Q: What chemical problem does this site pose for a binder?

A: The target, a DUF4440 domain-containing protein from Microbacterium, mixes leucines and aromatic rings with acidic residues and arginines. A binder has to cover the greasy surface while accommodating charges of both signs.

Q: Here is the target sequence: MIDTITDVADRIRDAEIALLTSSVRQDARRLRELLHPDFTEIGRSGRMWTRADLLVDLVEEPTRATPDTDEWTFQPLGADAVLVTFRVIAGSRISRHSSIWDTTGDEPTLRFHQGTDLSDGTRP

The starting binder is this nanobody: QVQLQESGGGLVQPGGSLRLSCAASGFTFSSFDMSWVRQAPGEGREWVSTIDPGNGRTYYADSVKGRFTIARDNVKNTLYLLMDSLKSDDTAVYYCARDSSLYGLIGYWGQGTQVTVSS

Predicted starting complex, target first:
Amino acid sequence: MIDTITDVADRIRDAEIALLTSSVRQDARRLRELLHPDFTEIGRSGRMWTRADLLVDLVEEPTRATPDTDEWTFQPLGADAVLVTFRVIAGSRISRHSSIWDTTGDEPTLRFHQGTDLSDGTRP
Amino acid sequence: QVQLQESGGGLVQPGGSLRLSCAASGFTFSSFDMSWVRQAPGEGREWVSTIDPGNGRTYYADSVKGRFTIARDNVKNTLYLLMDSLKSDDTAVYYCARDSSLYGLIGYWGQGTQVTVSS
């Protein structure tokens, strides 16, 4: 049993940052541990990504610095899931993200993600 | 295999214009966000602009708003950057970049094309 929401939140935050980190993104074993088998993501274009899609796409990704994050929130959705929001800061490009983490197993797994760019969308 | 090939850089006077192109292959171009990033000598890469797939919304760094226009041709699998009112601060290698699939991070880029703004 997870002792407190703070302990669960810390583990989820660390897992989310790991998924932003190149060594994890390039490691199929770590991806399978962190991503729920039924994981889906809605991309910026509205495209749906599955865990299988990510395992194919990410392994050849060039290495980059892990982006900064802030403004984390954690909201339990009953005993089995946590809704997470946070920002990703990559230089001048800022985006806000929402994730649902499954907490039914020994380790949390990412069940759903969608991000929204906070950058100005105004065309010149 | 993802391949991105930039072209159209060169030497231009301040106030001048250039059009950069990027030929893309090895992936379904129309399904991905595409970006331009640039790197000035001795500096890290700086995000310049992003365009969504389809008839795409466009996004610009504050430093280039009003001067640069990003565009895409999903039939030709080509990304463009129209650069107007160029300044010396715009001198950099410009890279065409494809979005990564998880968290929308920029994951793939080409070899770059040099833009030099000098009087």

How do they meet?

A: The structures and binding effects discussed here are all computed, with none measured. Numbering runs sequentially along each chain, without an antibody scheme. The binder's CDR3 loop places L102 and Y103 among the target's hydrophobic residues, while R98 pairs with target D57. In CDR1, F32 rests on target W49 and D33 pairs with target R44. Each trial is compared with the parent sequence, the best design up to that point.

Q: Should I prioritize Y108Q when choosing which binders to make?

A: There is no particular reason to; predicted binding is about unchanged. In CDR3, Y108 lies against target E60, E61 and P62 and hydrogen-bonds to the D57 backbone. Glutamine bonds to the E60 backbone instead, and binder W47 gains a backbone hydrogen bond to target S92, which may offset the lost packing.

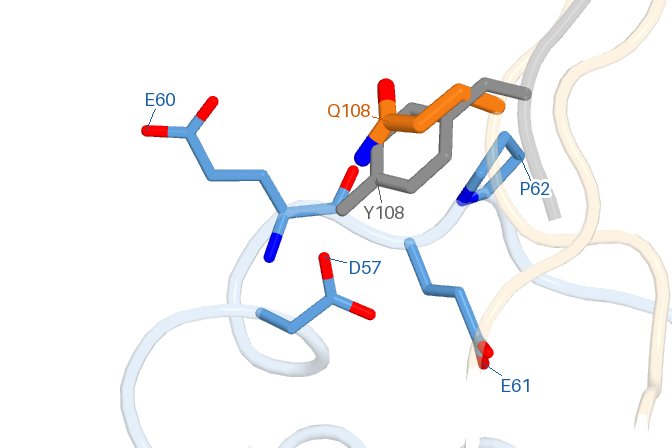
Y108Q, with the old side chain gray, the new one orange, and target D57, E60, E61 and P62 blue. Dashes in these pictures mark polar contacts in a single prediction; the text follows the consensus of the predictions, so the two can differ.

Q: Should Y103W be avoided?

A: Yes, predicted binding drops sharply. This CDR3 tyrosine hydrogen-bonds to target E16 and nestles among L19, L20, F86, H97 and H113. With tryptophan, the binder cannot be placed reliably, so crowding by the larger ring is only an inference.

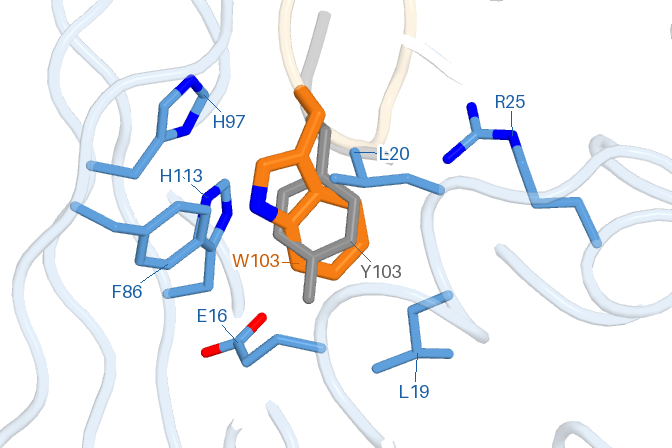
Y103W with target E16, L19, L20, F86, H97 and H113.

Q: Does F32W compromise binding relative to the parent sequence?

A: No, it is predicted to match it. The larger CDR1 ring still rests on target W49 and also reaches D57, without an evident benefit. F32 stays.

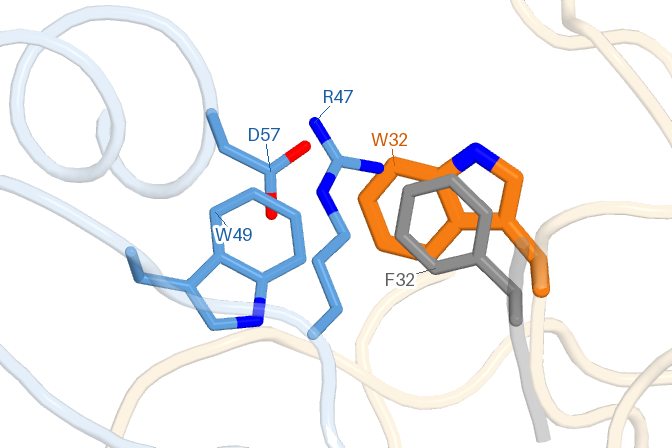
F32W beside target R47, W49 and D57.

Q: True or false: Y103K would cost the binder some of its binding.

A: False; binding is expected to hold about level. Lysine gives up target F86 and H97 but keeps L19, L20 and H113, forms a salt bridge with E16 and hydrogen-bonds to target S99. A hydrocarbon stem with a hydrogen-bond donor at its tip apparently stands in for tyrosine. With no gain, Y103 stays.

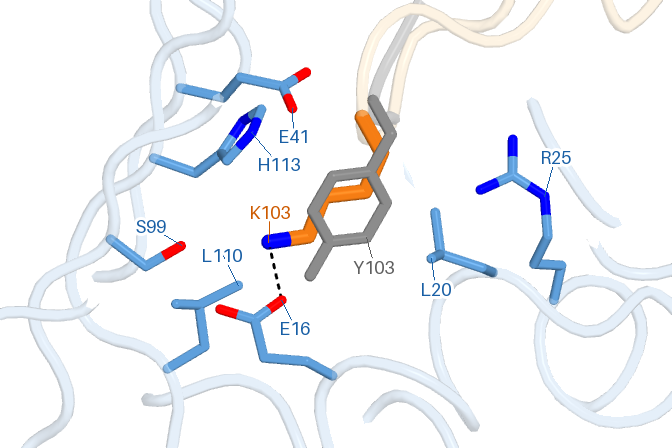
Y103K among target E16, L20, E41, S99 and H113.

Q: Evaluate the effect of L102M on affinity.

A: There is no discernible effect on computed affinity. Methionine fills the same CDR3 role, touching target L19, F39, L54 and L58 and keeping the backbone hydrogen bond to R25. Either nonpolar chain seems to suit this patch, and leucine remains.

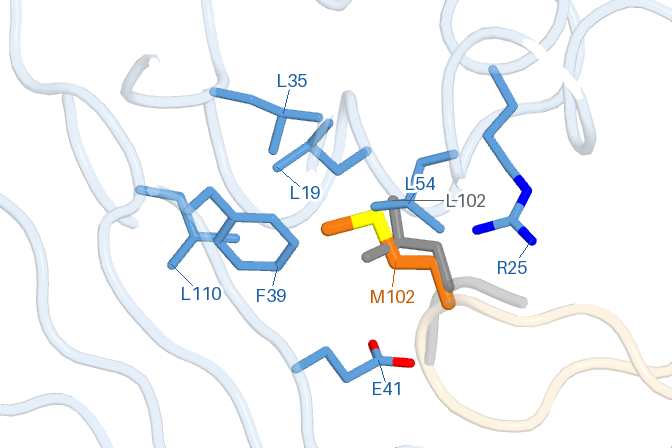
L102M with target L19, R25, F39 and L54.

Q: How would Y103D change the binder's engagement with the target?

A: It weakens modelled engagement. Aspartate forms salt bridges with target R25 and R64, but loses the E16 bond and keeps only L20 of tyrosine's packing partners. Binder L102 also loses its backbone bond to R25. The new charge pairs apparently cannot repay those losses.

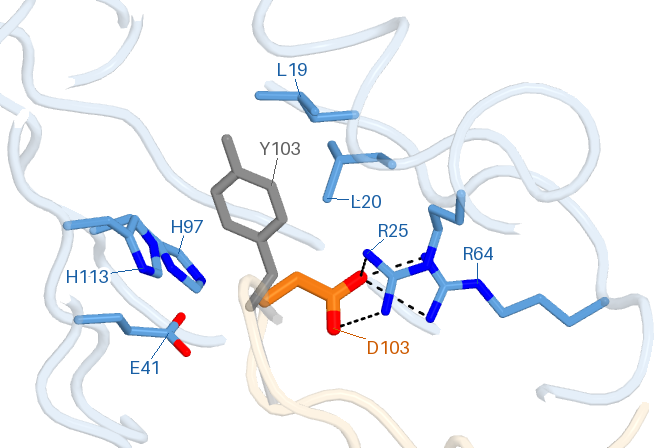
Y103D near target L20, R25, E41 and R64.

Q: Does L105V deserve priority?

A: Not particularly; predicted binding is much the same. In CDR3, L105 leans on target L20 and R64, whereas the shorter valine only grazes R25 and R64. That packing seems to contribute little, and the parent sequence stands.

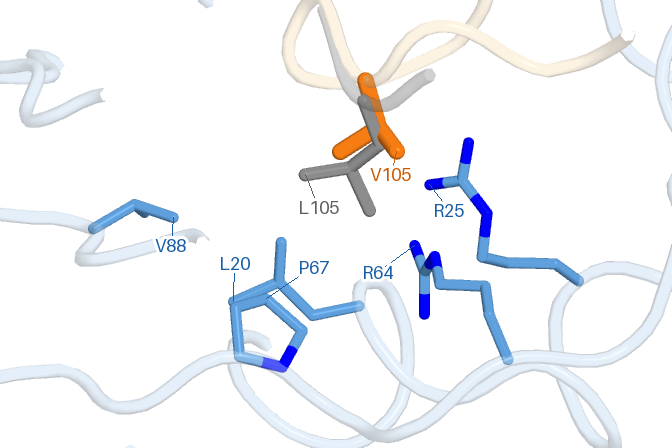
L105V with target L20, R25 and R64.

Q: Should S101P be avoided?

A: No, it boosts predicted binding and enters the parent sequence. The CDR3 serine touches target W49 and hydrogen-bonds to D57. Proline loses that bond but touches both residues, adds L54 and L58, and makes a backbone hydrogen bond to target R25 as binder S100 loses its own. The nonpolar ring probably suits the leucines, and it may also steady the loop.

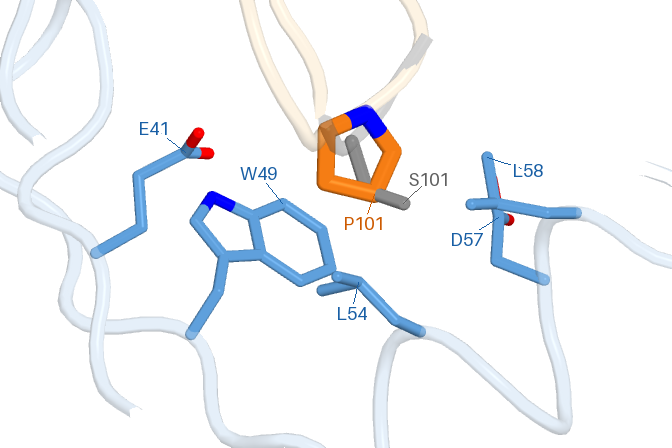
S101P beside target W49, L54, D57 and L58.

Q: Does Y108V compromise binding relative to this new parent sequence?

A: Yes, in the prediction it does. Tyrosine covers target E60, E61 and P62 and bonds to the backbones of D57 and E61. Valine holds no lasting contact, and the binder shifts, taking F32 off target W49. Since glutamine is tolerated in the earlier parent sequence, reach and hydrogen bonding may matter more here than a ring.

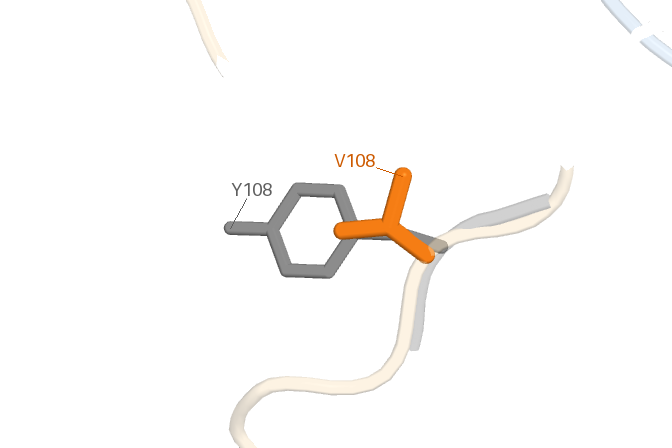
Y108V, with the old binder laid onto the new pose and no target residue near enough to draw.

Q: True or false: F32V would cost some binding.

A: True, computed binding falls. Phenylalanine rests on target W49, while valine finds no stable partner. Given that tryptophan is tolerated, this CDR1 position seems to need a large ring to span the gap.

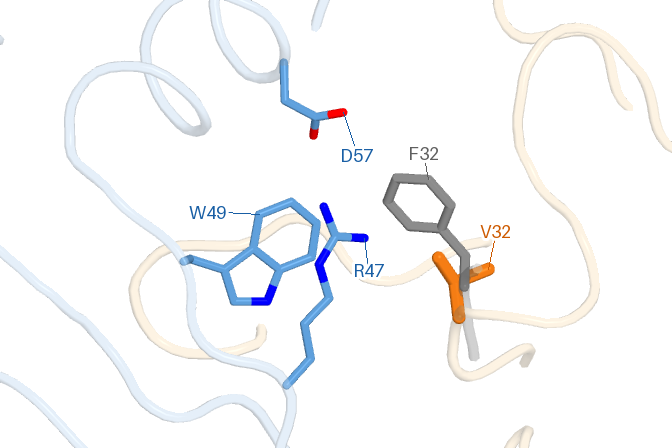
F32V with target R47, W49 and D57.

Q: Evaluate the effect of P53S on affinity.

A: Predicted affinity increases, and the substitution is carried forward. In CDR2, proline's packing against target S45 becomes a hydrogen bond, plausibly a better match for that hydroxyl. Binder R57 and T58 also gain contacts with target G121 and T122, while binder Y59 loses target R123, so the benefit may not be purely local.

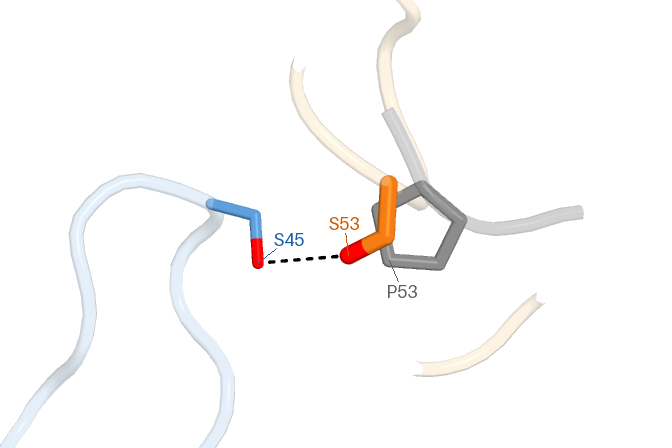
P53S next to target S45.

Q: How would G107R change engagement?

A: It greatly weakens modelled engagement. The CDR3 glycine only brushes target E61 and P62. Arginine ends up near target R93, while binder T58 loses its bonds to target T122 and binder L105 leaves target R64. Both charge repulsion and added bulk could be responsible.

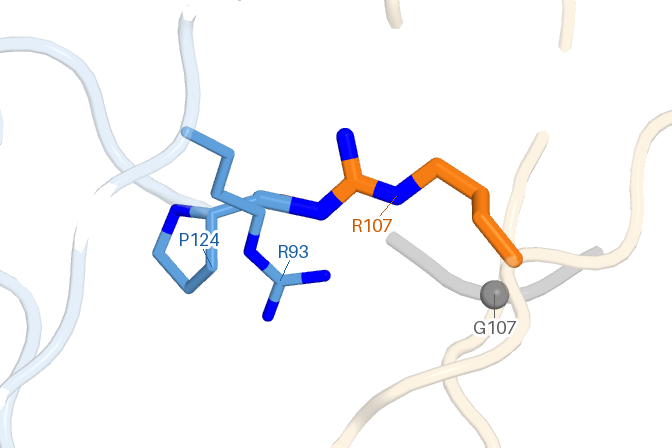
G107R with target R93 and P124, the old binder laid onto the new pose.

Q: Should I prioritize S31I/D99Y?

A: Yes; predicted binding rises greatly, and both substitutions join the parent sequence. In CDR1, S31 offers a backbone hydrogen bond to target R47, whereas isoleucine lies against R47 and W49. In CDR3, D99 trades salt bridges with target R44 and R93 for tyrosine packing against R44. Binder D33 gains a hydrogen bond to target S45, though the contacts with target G121 and T122 go. Added nonpolar contact may explain the gain, but neither substitution can be credited alone.

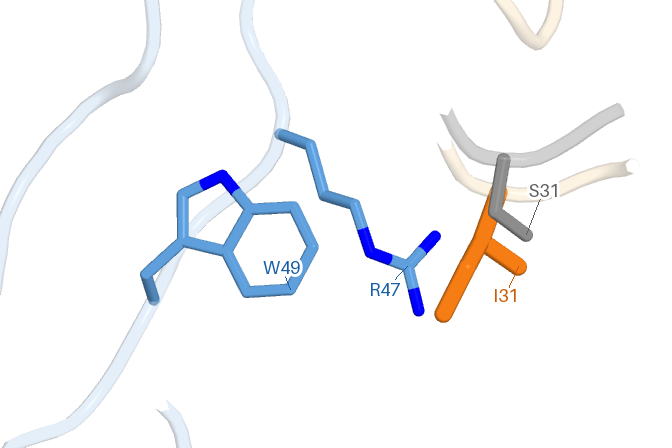
S31I beside target R47 and W49.

Q: Should L102R be avoided?

A: Yes, expected binding drops steeply. Leucine sits among target L19, F39, L54 and L58, with backbone bonds to R25 and E41. The arginine variant has no trustworthy placement. As methionine is tolerated, the likely problem is burying a long, charged chain in a greasy patch.

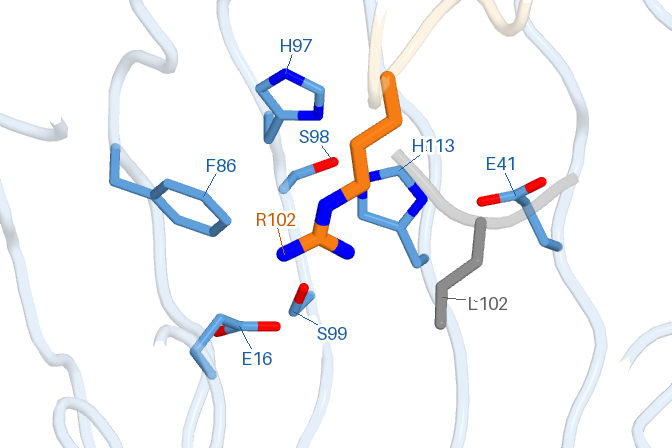
L102R laid onto the earlier design's pose, with target E16, E41, F86, H97 and H113.

Q: Does D33A/Y103N compromise binding relative to the parent sequence?

A: Yes, severely, according to the prediction. Alanine removes the CDR1 salt bridge to target R44 and the hydrogen bond to S45. In CDR3, asparagine loses tyrosine's bond to target E16 and merely skims residues such as L20 and H97. The binder shifts, and its D52 also parts from target R44. This trial cannot divide the damage between the two substitutions.

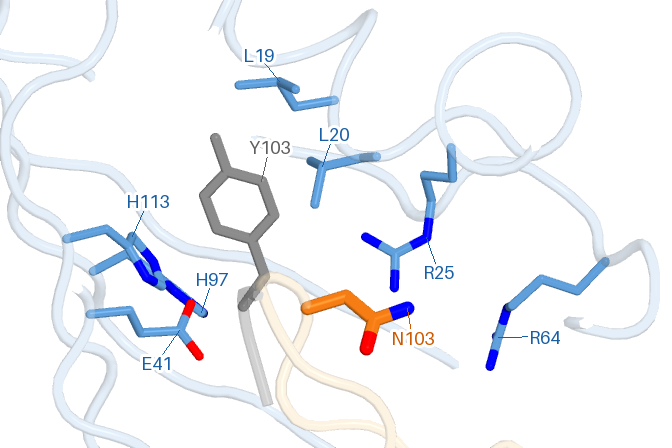
Y103N with target L19, L20, R25, R64 and H97.

Q: True or false: F32E/D52E would cost some binding.

A: True, and the predicted loss is large. F32 touches target W49 and D57, while D52 in CDR2 pairs with target R44 and touches S45. Neither glutamate keeps a steady contact, and binder I31 loses target R47 and W49. An acid probably fits poorly near D57, and the longer chain at binder position 52 may misplace its charge, but the two effects are not separated.

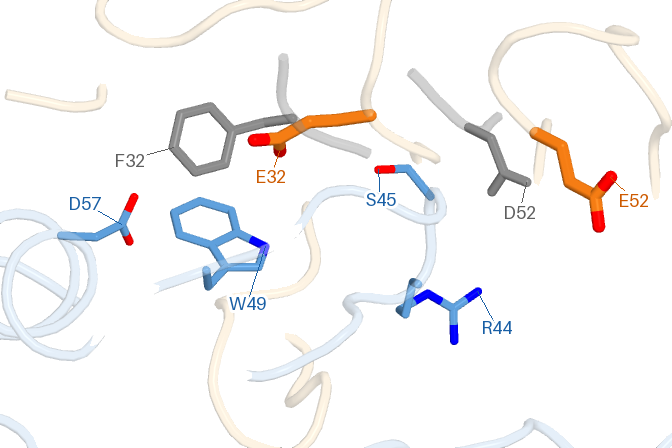
F32E/D52E with target R44, S45, W49 and D57.

Q: Evaluate the effect of P101Y on affinity.

A: Computed affinity decreases. Tyrosine keeps the backbone bond to target R25 and contacts with W49, L54 and D57, but exchanges L58 for D53. Binder F32 loses target D57, and binder L105 loses target L20. Proline's compact, rigid ring may fit this part of CDR3 better than either serine or tyrosine.

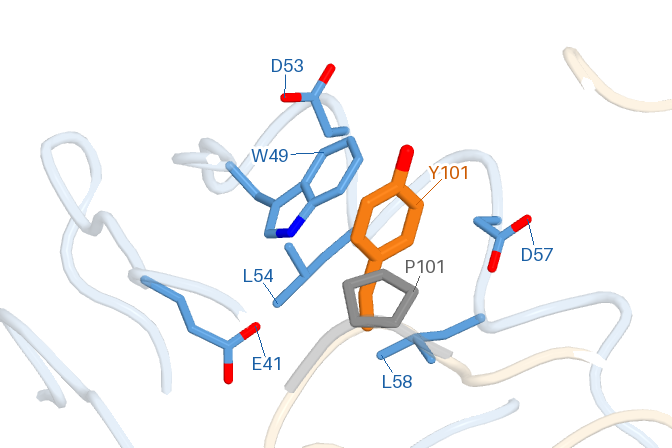
P101Y among target W49, D53, L54, D57 and L58.

Q: Which design ranks highest overall?

A: The one carrying S31I/P53S/D99Y/S101P. It is predicted to bind far better than the start, with a confidently modelled interface.

Its sequence is: QVQLQESGGGLVQPGGSLRLSCAASGFTFSIFDMSWVRQAPGEGREWVSTIDSGNGRTYYADSVKGRFTIARDNVKNTLYLLMDSLKSDDTAVYYCARYSPLYGLIGYWGQGTQVTVSS

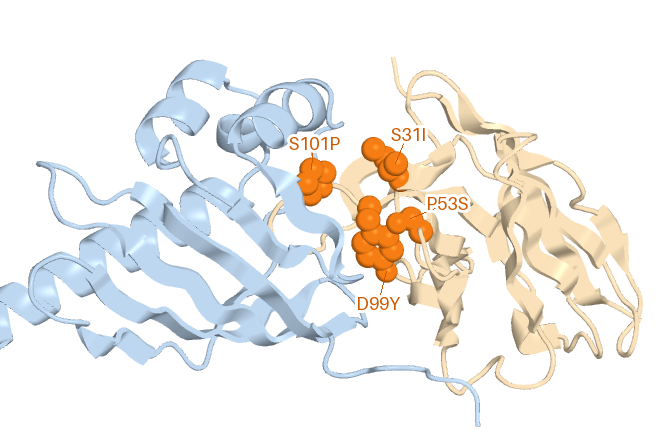
The final complex, with the target pale blue, the binder pale orange and side chains that differ from the start as orange spheres.

Q: What does this target want from a binder?

A: The predictions favor a nonpolar CDR3 core, with proline at 101 against target W49, L54 and L58, and leucine or methionine at 102 against target L19 and F39. Binder position 103 does best with tyrosine or lysine, which combine packing with a bond to target E16. Position 108 accepts tyrosine or glutamine, both able to reach the target backbone.

Around that core, they favor an aromatic residue at binder position 32 on target W49, serine at 53, and the I31/Y99 pair. Binder D33 and D52 pair with target R44, and binder R98 with target D57, though none of these three is varied alone.

They disfavor arginine at binder position 102 or 107, tryptophan or aspartate at 103, valine at 32 or 108, tyrosine at 101, and the combinations D33A/Y103N and F32E/D52E.